A surface that mixes exposed aromatic and aliphatic side chains with charges of both signs poses a double problem: a binder has to cover the greasy parts without stranding the charged ones. The site considered here, formed by helices and loops of a DUF6508 domain-containing protein from Stenotrophomonas, is such a surface. The binder is an antibody Fv.

Target sequence: MTLEPHLTREQLDCFIEYATSVLRSREAGQDVSPALEEFLAAVYAKGFVVPYDWISAYALHARDLEDAALLQSMDLDAFRRAAITHLRMDRFSEGHLKHLLQTGYFAAMAERARQLRTTLRGTP

Starting heavy and light variable domains: VH: QVQLVQSGAEVKKPGASVKVSCKVSGYTFTDYPLHWVRQAPGKGLEWMGGFEFGDTPKIYAQKFQGRVTMTEDTSTDTAYMELSSLRSEDTAVYYCATIMNSDLGGKRFSPWGRGTLVTVSS VL: QSALTQPPSASGSPGQSVTISCTGTSSDTLKKSPVSWYQQHPGKAPKLMIYEDDKRQSGVPDRFSGSKSGNTASLTVSGLQAEDEADYYCSSYDLSELAIVFGTGTKVTVL

In silico complex, binder last:
């Protein structure tokens, strides 16, 4: 069942913009913490994160949730569920998004978001 | 300005329950997780459970599963931890704590409440 | 339930240095998750000293430093002062269990 309220173009654009800023910080060799803080704050404020049982999703799918190949096959709703799980885990604890940056999964999320963003403009 | 204010000390008999409160101020209660940690006299720190807001289940340490219930009241910005079927081994100081961004970058497990002593004796 | 092992005690004279180790009981616990260090004086709540392995919390003197190599983290207290006599705990995360874990604690004595 698709999460409600449905993801908007503006929410996905916010995700992409701030995720790109995090990646630019990393490429510049900077401490990514300020950019990650801004990313989380912006994505939450925009309403990207909605109620979802991310704990059960993590218990069932932990291995798949860090597999970049599976990420590339996710539709918009599956992508949003995976992203919410990672955002919630990082807020519950410390350092999860930094871990995903290190493995390359965070970059893969940003790229998938860009791909999915193009489908919102004209896909029949 | 951030404060986590806990309820006062309690004395309980074995088999009873205790409910400790943690009132927060100086930040938006629903934007940050809340965790409970206890410390028995002369012993180390022990995480009991916690939660992230947003209609998600509470997460309890396996040792306390079935005996602990964590709740919150967003109208009063207060979190609660209830521990049932108390035993003498549950005598401890109970802390609430959160995870917040640091001004110097990153996140850390701070601040903590001052603690609530719960004594369980016959 | 502690996943992190510390020596039970350490000591040094004023002006000396003391290093406290913290080792994950699983071979990769600390490799995957950040380590924090807490100081606790008797009757007080734990005070955060170091977070994200080596970052000092605001107001913590620079004689406190943290490091991590592999599955072992270390807290070094240089230039020991009497006020440094306290218990010290490491902590980290076991995300496979969605749990916060604490070290067994180290009592530091200033001689």
């Amino acid at each position: 069942m698709t999460l409600e309220p449905h993801l908007t173009r503006e929410q996905l654009d916010c995700f992409i913009e701030y995720a790109t800023s995090v990646l630019r910080s990393r490429e510049a060799g900077q401490d990514v913490s300020p950019a990650l803080e801004e990313f989380l704050a912006a994505v939450y404020a925009k309403g990207f994160v909605v109620p979802y049982d991310w704990i059960s999703a993590y218990a069932l799918h932990a291995r798949d949730l860090e597999d970049a190949a599976l990420l590339q096959s996710m539709d918009l709703d599956a992508f949003r569920r995976a992203a919410i799980t990672h955002l919630r885990m990082d807020r519950f604890s410390e350092g999860h998004l930094k871990h995903l940056l290190q493995t390359g999964y965070f970059a893969a999320m940003a790229e998938r978001a860009r791909q999915l963003r193009t489908t919102l403009r004209g896909t029949p | 300005q951030v404060q986590l204010v806990q309820s006062g000390a309690e004395v309980k008999k074995p088999g009873a329950s205790v409910k400790v409160s943690c009132k927060v101020s100086g930040y938006t209660f629903t934007d940050y997780p809340l965790h409970w940690v206890r410390q028995a006299p002369g012993k180390g720190l022990e995480w009991m459970g916690g939660f992230e807001f947003g209609d998600t289940p509470k997460i309890y340490a396996q040792k306390f599963q079935g005996r602990v219930t964590m709740t919150e009241d967003t109208s009063t910005d207060t979190a609660y931890m209830e521990l049932s079927s108390l035993r003498s081994e549950d005598t401890a100081v109970y802390y609430c704590a959160t995870i917040m961004n640091s001004d110097l970058g990153g996140k850390r497990f701070s601040p903590w409440g001052r603690g609530t002593l719960v004594t369980v004796s016959s | 339930q502690s996943a992190l092992t510390q020596p039970p005690s350490a000591s040094g004279s004023p002006g000396q240095s003391v290093t406290i180790s913290c080792t994950g009981t699983s071979s990769d616990t600390l490799k995957k998750s950040p380590v924090s260090w807490y100081q606790q004086h008797p009757g007080k709540a734990p005070k955060l000293m170091i977070y994200e392995d080596d970052k000092r919390q605001s107001g913590v003197p620079d004689r406190f430093s943290g490091s991590k190599s592999g599955n072992t983290a270390s807290l070094t207290v240089s230039g020991l002062q009497a006020e440094d006599e306290a218990d010290y705990y490491c902590s980290s995360y076991d995300l496979s269990e969605l749990a916060i874990v604490f070290g067994t604690g180290t009592k530091v004595t200033v001689l």

All structures and binding outcomes below are computed predictions, and none comes from an assay. Numbering runs sequentially along each chain and follows no antibody scheme. Binder residues are marked heavy or light, and unmarked residues belong to the target. Each mutant is made from, and compared with, the baseline, meaning the best design so far.

## Mutant 1: heavy Glu52Gln

Heavy Glu52, in CDR-H2, lies against Arg88 and forms salt bridges with it and Arg91. Once Glu52Gln is introduced, the predicted interaction weakens sharply. The mutant cannot be placed reliably on the target, so its contacts are unknown. Glutamine keeps the size but drops the charge, which suggests that these arginines need an acidic partner.

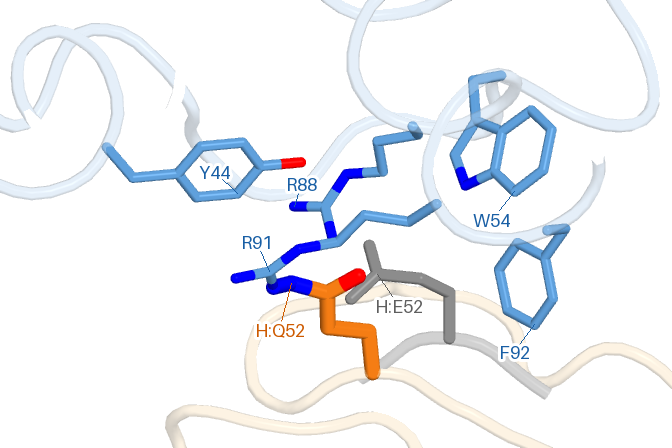
Heavy Glu52Gln with Tyr44, Trp54, Arg88, Arg91 and Phe92, showing the old side chain in gray, the new one in orange and target residues in blue. The close-ups each come from a single predicted structure, whose polar contacts are dashed; the discussion ignores those that don't recur across predictions.

## Mutant 2: light Lys31Arg

Light Lys31, in CDR-L1, has no consistent contact with the target. The Lys31Arg variant is thought to leave the Fv much less able to bind. Arginine finds no partner either, and heavy Pro33 loses its packing on Phe92. The local contacts do not explain so large a drop.

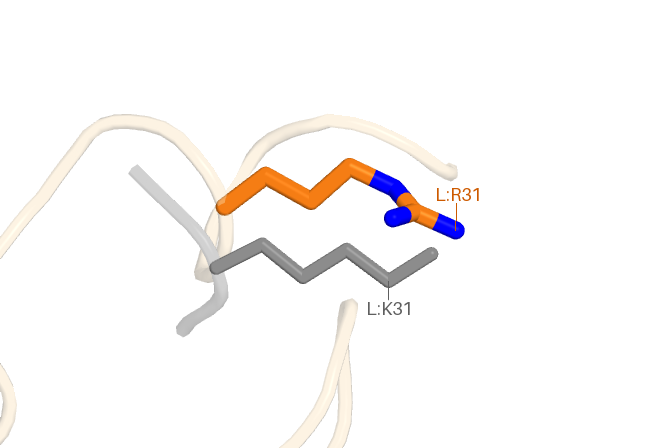
Light Lys31Arg, with no target residue near enough to draw.

## Mutant 3: light Tyr93Phe

Light Tyr93, in CDR-L3, rests on Ser93 and Glu94 and hydrogen-bonds to the latter. Tyr93Phe is predicted to be favorable for binding and joins the baseline. The ring now packs on Met89, Phe92 and Ser93, while light Ser36 takes up a hydrogen bond to Glu94. Removing the hydroxyl probably lets the ring settle into more hydrophobic surroundings.

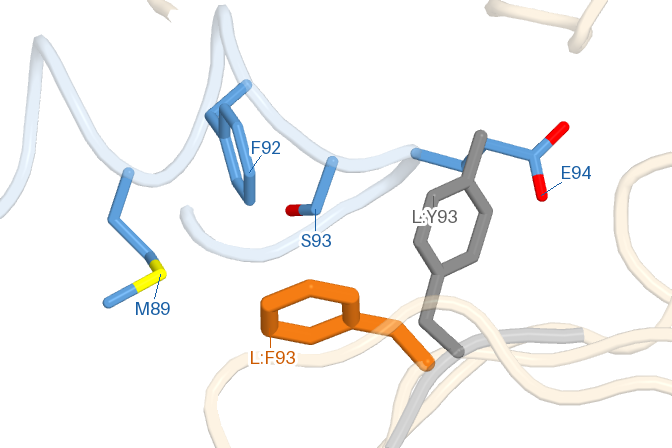
Light Tyr93Phe with Met89, Phe92, Ser93 and Glu94.

## Mutant 4: heavy Pro33Ala

Heavy Pro33, in CDR-H1, sits against Arg91 and Phe92. By prediction, the Pro33Ala mutant should bind far less avidly than the baseline. Alanine reaches only Phe92, the pose shifts, and hydrogen bonds from heavy His35 to Phe92 and heavy Phe53 to Arg88 disappear. Proline's ring likely both fills this space and steadies the loop.

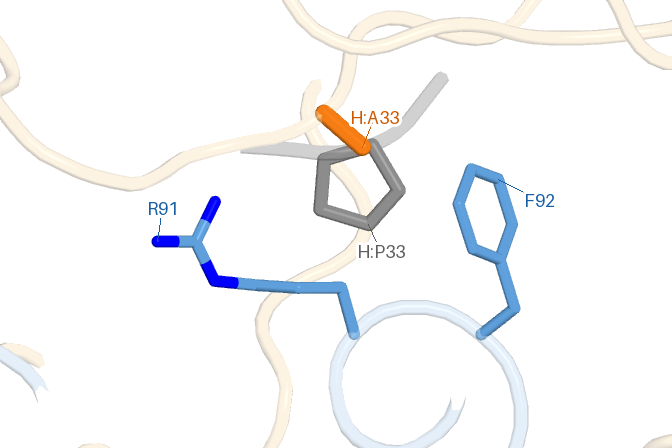
Heavy Pro33Ala with Arg91 and Phe92.

## Mutant 5: light Leu95Tyr

Light Leu95, in CDR-L3, leans on Met89. Once Leu95Tyr is introduced, the modelled interaction strengthens, and the mutation is carried forward. Tyrosine packs on Tyr58 and His96 and hydrogen-bonds to His96. A longer aromatic side chain with a polar tip seems well suited to these neighbors, which offer both ring surfaces and a hydrogen-bonding partner.

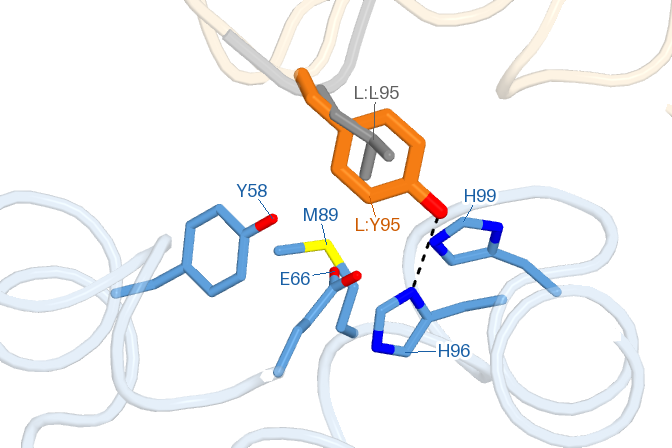
Light Leu95Tyr with Tyr58, Glu66, Met89, His96 and His99.

## Mutant 6: heavy Pro33Ala, heavy Glu52Gln, light Lys31Arg

In the baseline, heavy Pro33 and heavy Glu52 both pack on Arg91 and Phe92, heavy Glu52 pairs with Arg88 and Arg91, and light Lys31 has no regular partner. The triple variant is thought to leave the Fv much less able to bind. Heavy Ala33 keeps only Phe92, heavy Gln52 merely grazes the site, and light Arg31 stays unengaged. Heavy Asp55 gains a salt bridge to Arg88, apparently too little to compensate. The loss fits the single mutants but cannot be divided among the three changes.

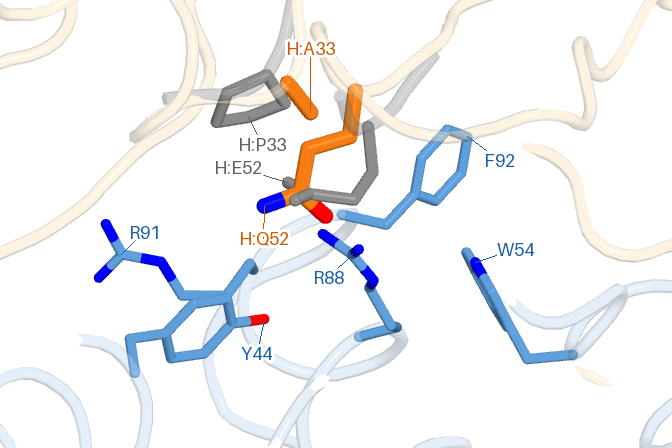
Heavy Glu52Gln and Pro33Ala with Tyr44, Trp54, Arg88, Arg91 and Phe92.

## Mutant 7: heavy Ile99His

Heavy Ile99, in CDR-H3, packs on Ser93 and Glu94. Ile99His is computed to be strongly unfavorable for binding. Histidine holds no stable contact, and the hydrogen bonds from heavy His35 to Phe92 and heavy Phe53 to Arg88 are lost. A flat, polar ring may fit poorly where a branched aliphatic side chain supports the interface.

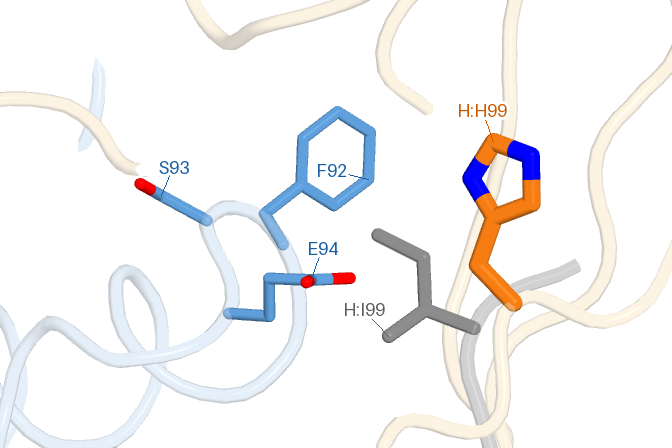
Heavy Ile99His with Phe92, Ser93 and Glu94.

## Mutant 8: heavy Pro57Ala, heavy Asn101Ser, light Pro34Asn

Heavy Pro57 (CDR-H2) touches Asp53 and Ile55, heavy Asn101 (CDR-H3) touches Glu37, and light Pro34 (CDR-L1) touches Glu94. The triple mutant should bind more avidly than the baseline in the model, and all three mutations are kept.

The pose shifts. Heavy Ala57 retains Ile55, heavy Ser101 lets go of the target, and light Asn34 hydrogen-bonds to Glu94, both backbone to backbone and through a side chain. Heavy Glu52 gains a hydrogen bond to Tyr44 and heavy Asp55 one to Trp54, while some contacts with Phe92 and Arg88 go. Asparagine supplies hydrogen-bond donors that proline lacks, a plausible benefit, but no mutant isolates it.

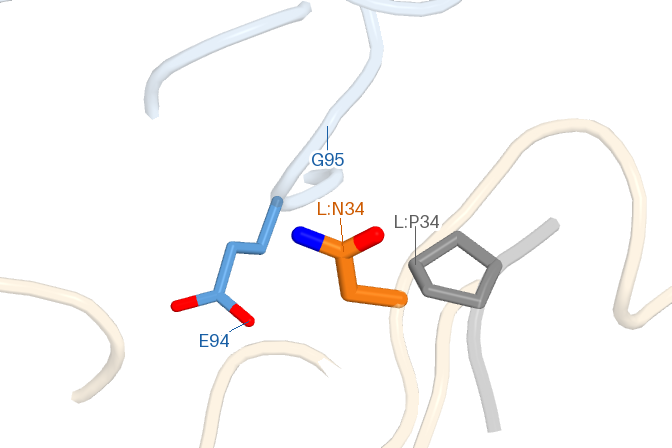
Light Pro34Asn with Glu94 and Gly95.

## Mutant 9: light Ile100Lys

Light Ile100, in CDR-L3, only brushes Phe92. Once Ile100Lys is introduced, the predicted interaction persists essentially unaltered, and the baseline stands. Lysine hydrogen-bonds to the Phe92 backbone, but light Asn34 loses a hydrogen bond to Glu94. The gain and loss may cancel.

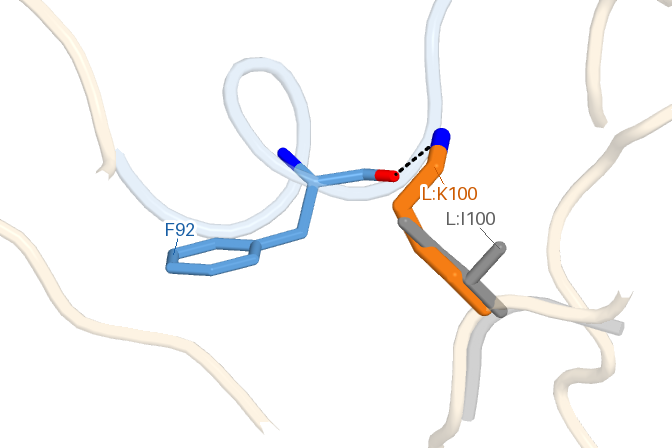
Light Ile100Lys with Phe92.

## Mutant 10: light Phe93Leu

Light Phe93 covers Met89, Phe92 and Ser93. The Phe93Leu variant is thought to leave the Fv far less able to bind. Leucine keeps only Ser93, and the links from light Lys32 to Glu66 and light Ser33 to Ser93 break. Taken with mutant 3, this suggests that hydrophobicity alone is not enough: the position wants a broad aromatic ring, preferably without a hydroxyl.

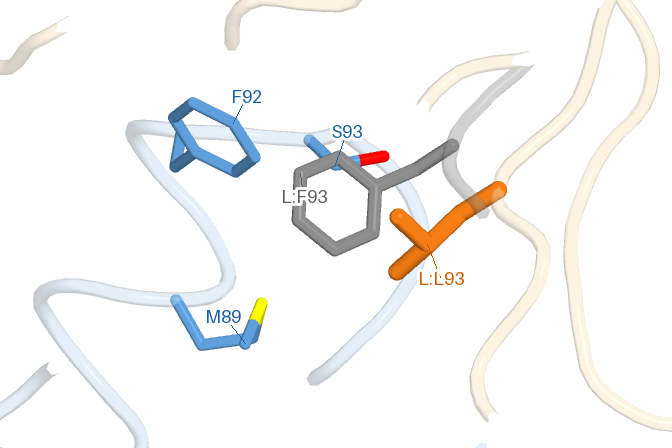
Light Phe93Leu with Met89, Phe92 and Ser93.

## Mutant 11: heavy Thr56Ile, heavy Phe109Lys, light Ile100Lys

Heavy Thr56 (CDR-H2) skims Pro51, heavy Phe109 (CDR-H3) has no lasting target contact, and light Ile100 grazes Phe92. The combination is predicted to be about neutral for binding and is not kept. Heavy Ile56 packs on Pro51 and Tyr52, heavy Lys109 finds no partner, and light Lys100 repeats the hydrogen-bond trade of mutant 9. These positions seem peripheral, although offsetting effects cannot be excluded.

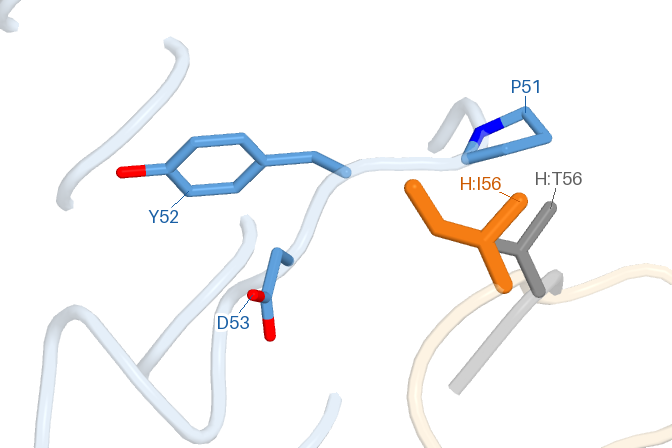
Heavy Thr56Ile with Pro51, Tyr52 and Asp53.

## Mutant 12: heavy Gly54Ala, heavy Thr56Val, heavy Arg108Lys

In CDR-H2, heavy Gly54 hydrogen-bonds to Arg88 through its backbone and heavy Thr56 skims Pro51. Heavy Arg108, in CDR-H3, forms a salt bridge with Glu94. By prediction, this mutant should bind far less avidly than the baseline. Heavy Ala54 and Val56 make no dependable contact, heavy Lys108 hardly reaches Glu94, and heavy Glu52 loses packing on Tyr44 and Phe92. Alanine may disturb a turn that needs glycine, and lysine may lack arginine's reach, but the causes cannot be separated.

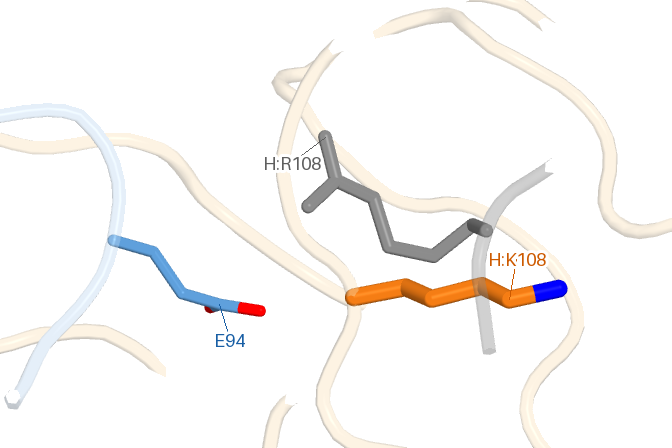
Heavy Arg108Lys with Glu94, the old binder overlaid on the new pose.

## Mutant 13: heavy Thr56Ile

Heavy Thr56 makes only glancing contact with Pro51. Once Thr56Ile is introduced alone, the computed interaction stays about the same, as does the baseline. Isoleucine again packs on Pro51 and Tyr52, while heavy Glu52 loses its packing on Phe92. Extra hydrophobic contact at this edge appears to bring no net return.

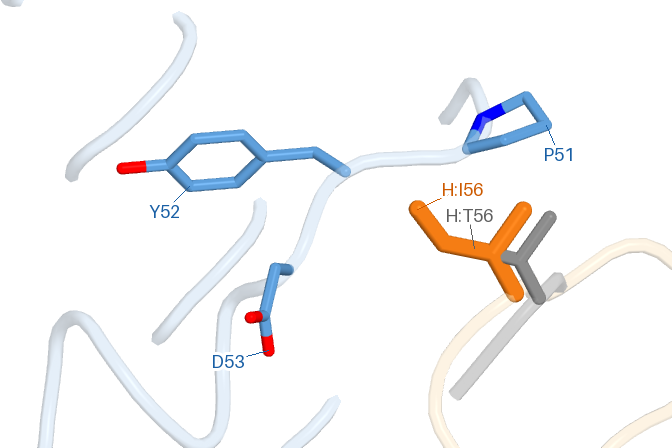
Heavy Thr56Ile with Pro51, Tyr52 and Asp53.

## Mutant 14: light Lys31Arg

In the current baseline, light Lys31 lightly touches His99. The Lys31Arg variant is thought to leave the Fv about as able to bind as before, and it is not adopted. Arginine again has no stable partner. The contrast with mutant 2 suggests that the effect depends on the rest of the design, in a way the contacts do not explain.

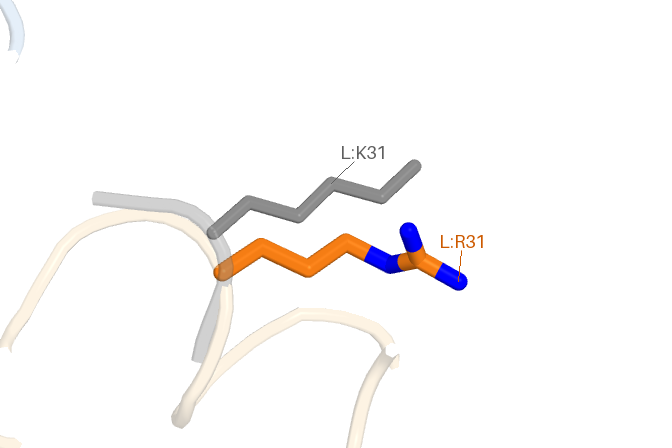
Light Lys31Arg, with no target residue within drawing range.

## The resulting design

The best design overall is mutant 8, which carries heavy Pro57Ala and Asn101Ser with light Pro34Asn, Tyr93Phe and Leu95Tyr. It is predicted to bind far better than the starting Fv, and its interface is modelled with confidence.

Final sequences: VH: QVQLVQSGAEVKKPGASVKVSCKVSGYTFTDYPLHWVRQAPGKGLEWMGGFEFGDTAKIYAQKFQGRVTMTEDTSTDTAYMELSSLRSEDTAVYYCATIMSSDLGGKRFSPWGRGTLVTVSS VL: QSALTQPPSASGSPGQSVTISCTGTSSDTLKKSNVSWYQQHPGKAPKLMIYEDDKRQSGVPDRFSGSKSGNTASLTVSGLQAEDEADYYCSSFDYSELAIVFGTGTKVTVL

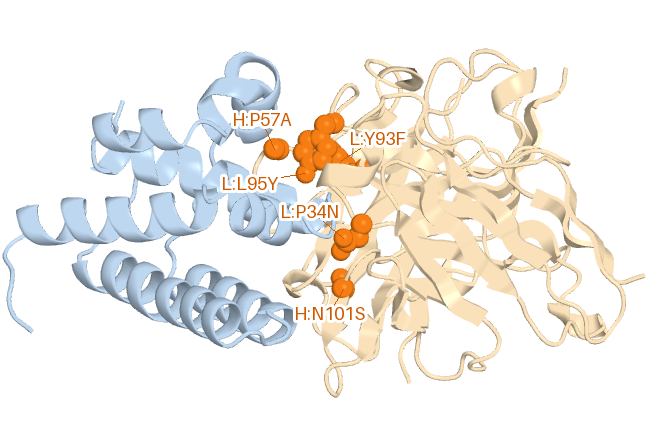
The whole final complex, with the target in pale blue, the binder in pale orange and side chains that differ from the start as orange spheres.

## What this target wants

The predictions favor a binder that grips the stretch from Arg88 to His96. Arg88 and Arg91 call for acidic partners, above all heavy Glu52, supported by heavy Asp55. Around Met89 and Phe92, the models prefer proline at heavy 33 and phenylalanine at light 93, with tyrosine at light 95 reaching Tyr58 and His96. Glu94 is met by hydrogen-bond donors and positive charge from light Asn34 and heavy Arg108, though neither is tested alone.

The predictions argue against neutralizing heavy Glu52, shrinking heavy Pro33 or light Phe93, replacing heavy Ile99 with histidine, and combining heavy Gly54Ala, Thr56Val and Arg108Lys. Light Lys31Arg is at best neutral. New contacts from heavy Ile56 or light Lys100 bring no predicted gain, so an added contact is best judged together with what the rest of the interface gives up.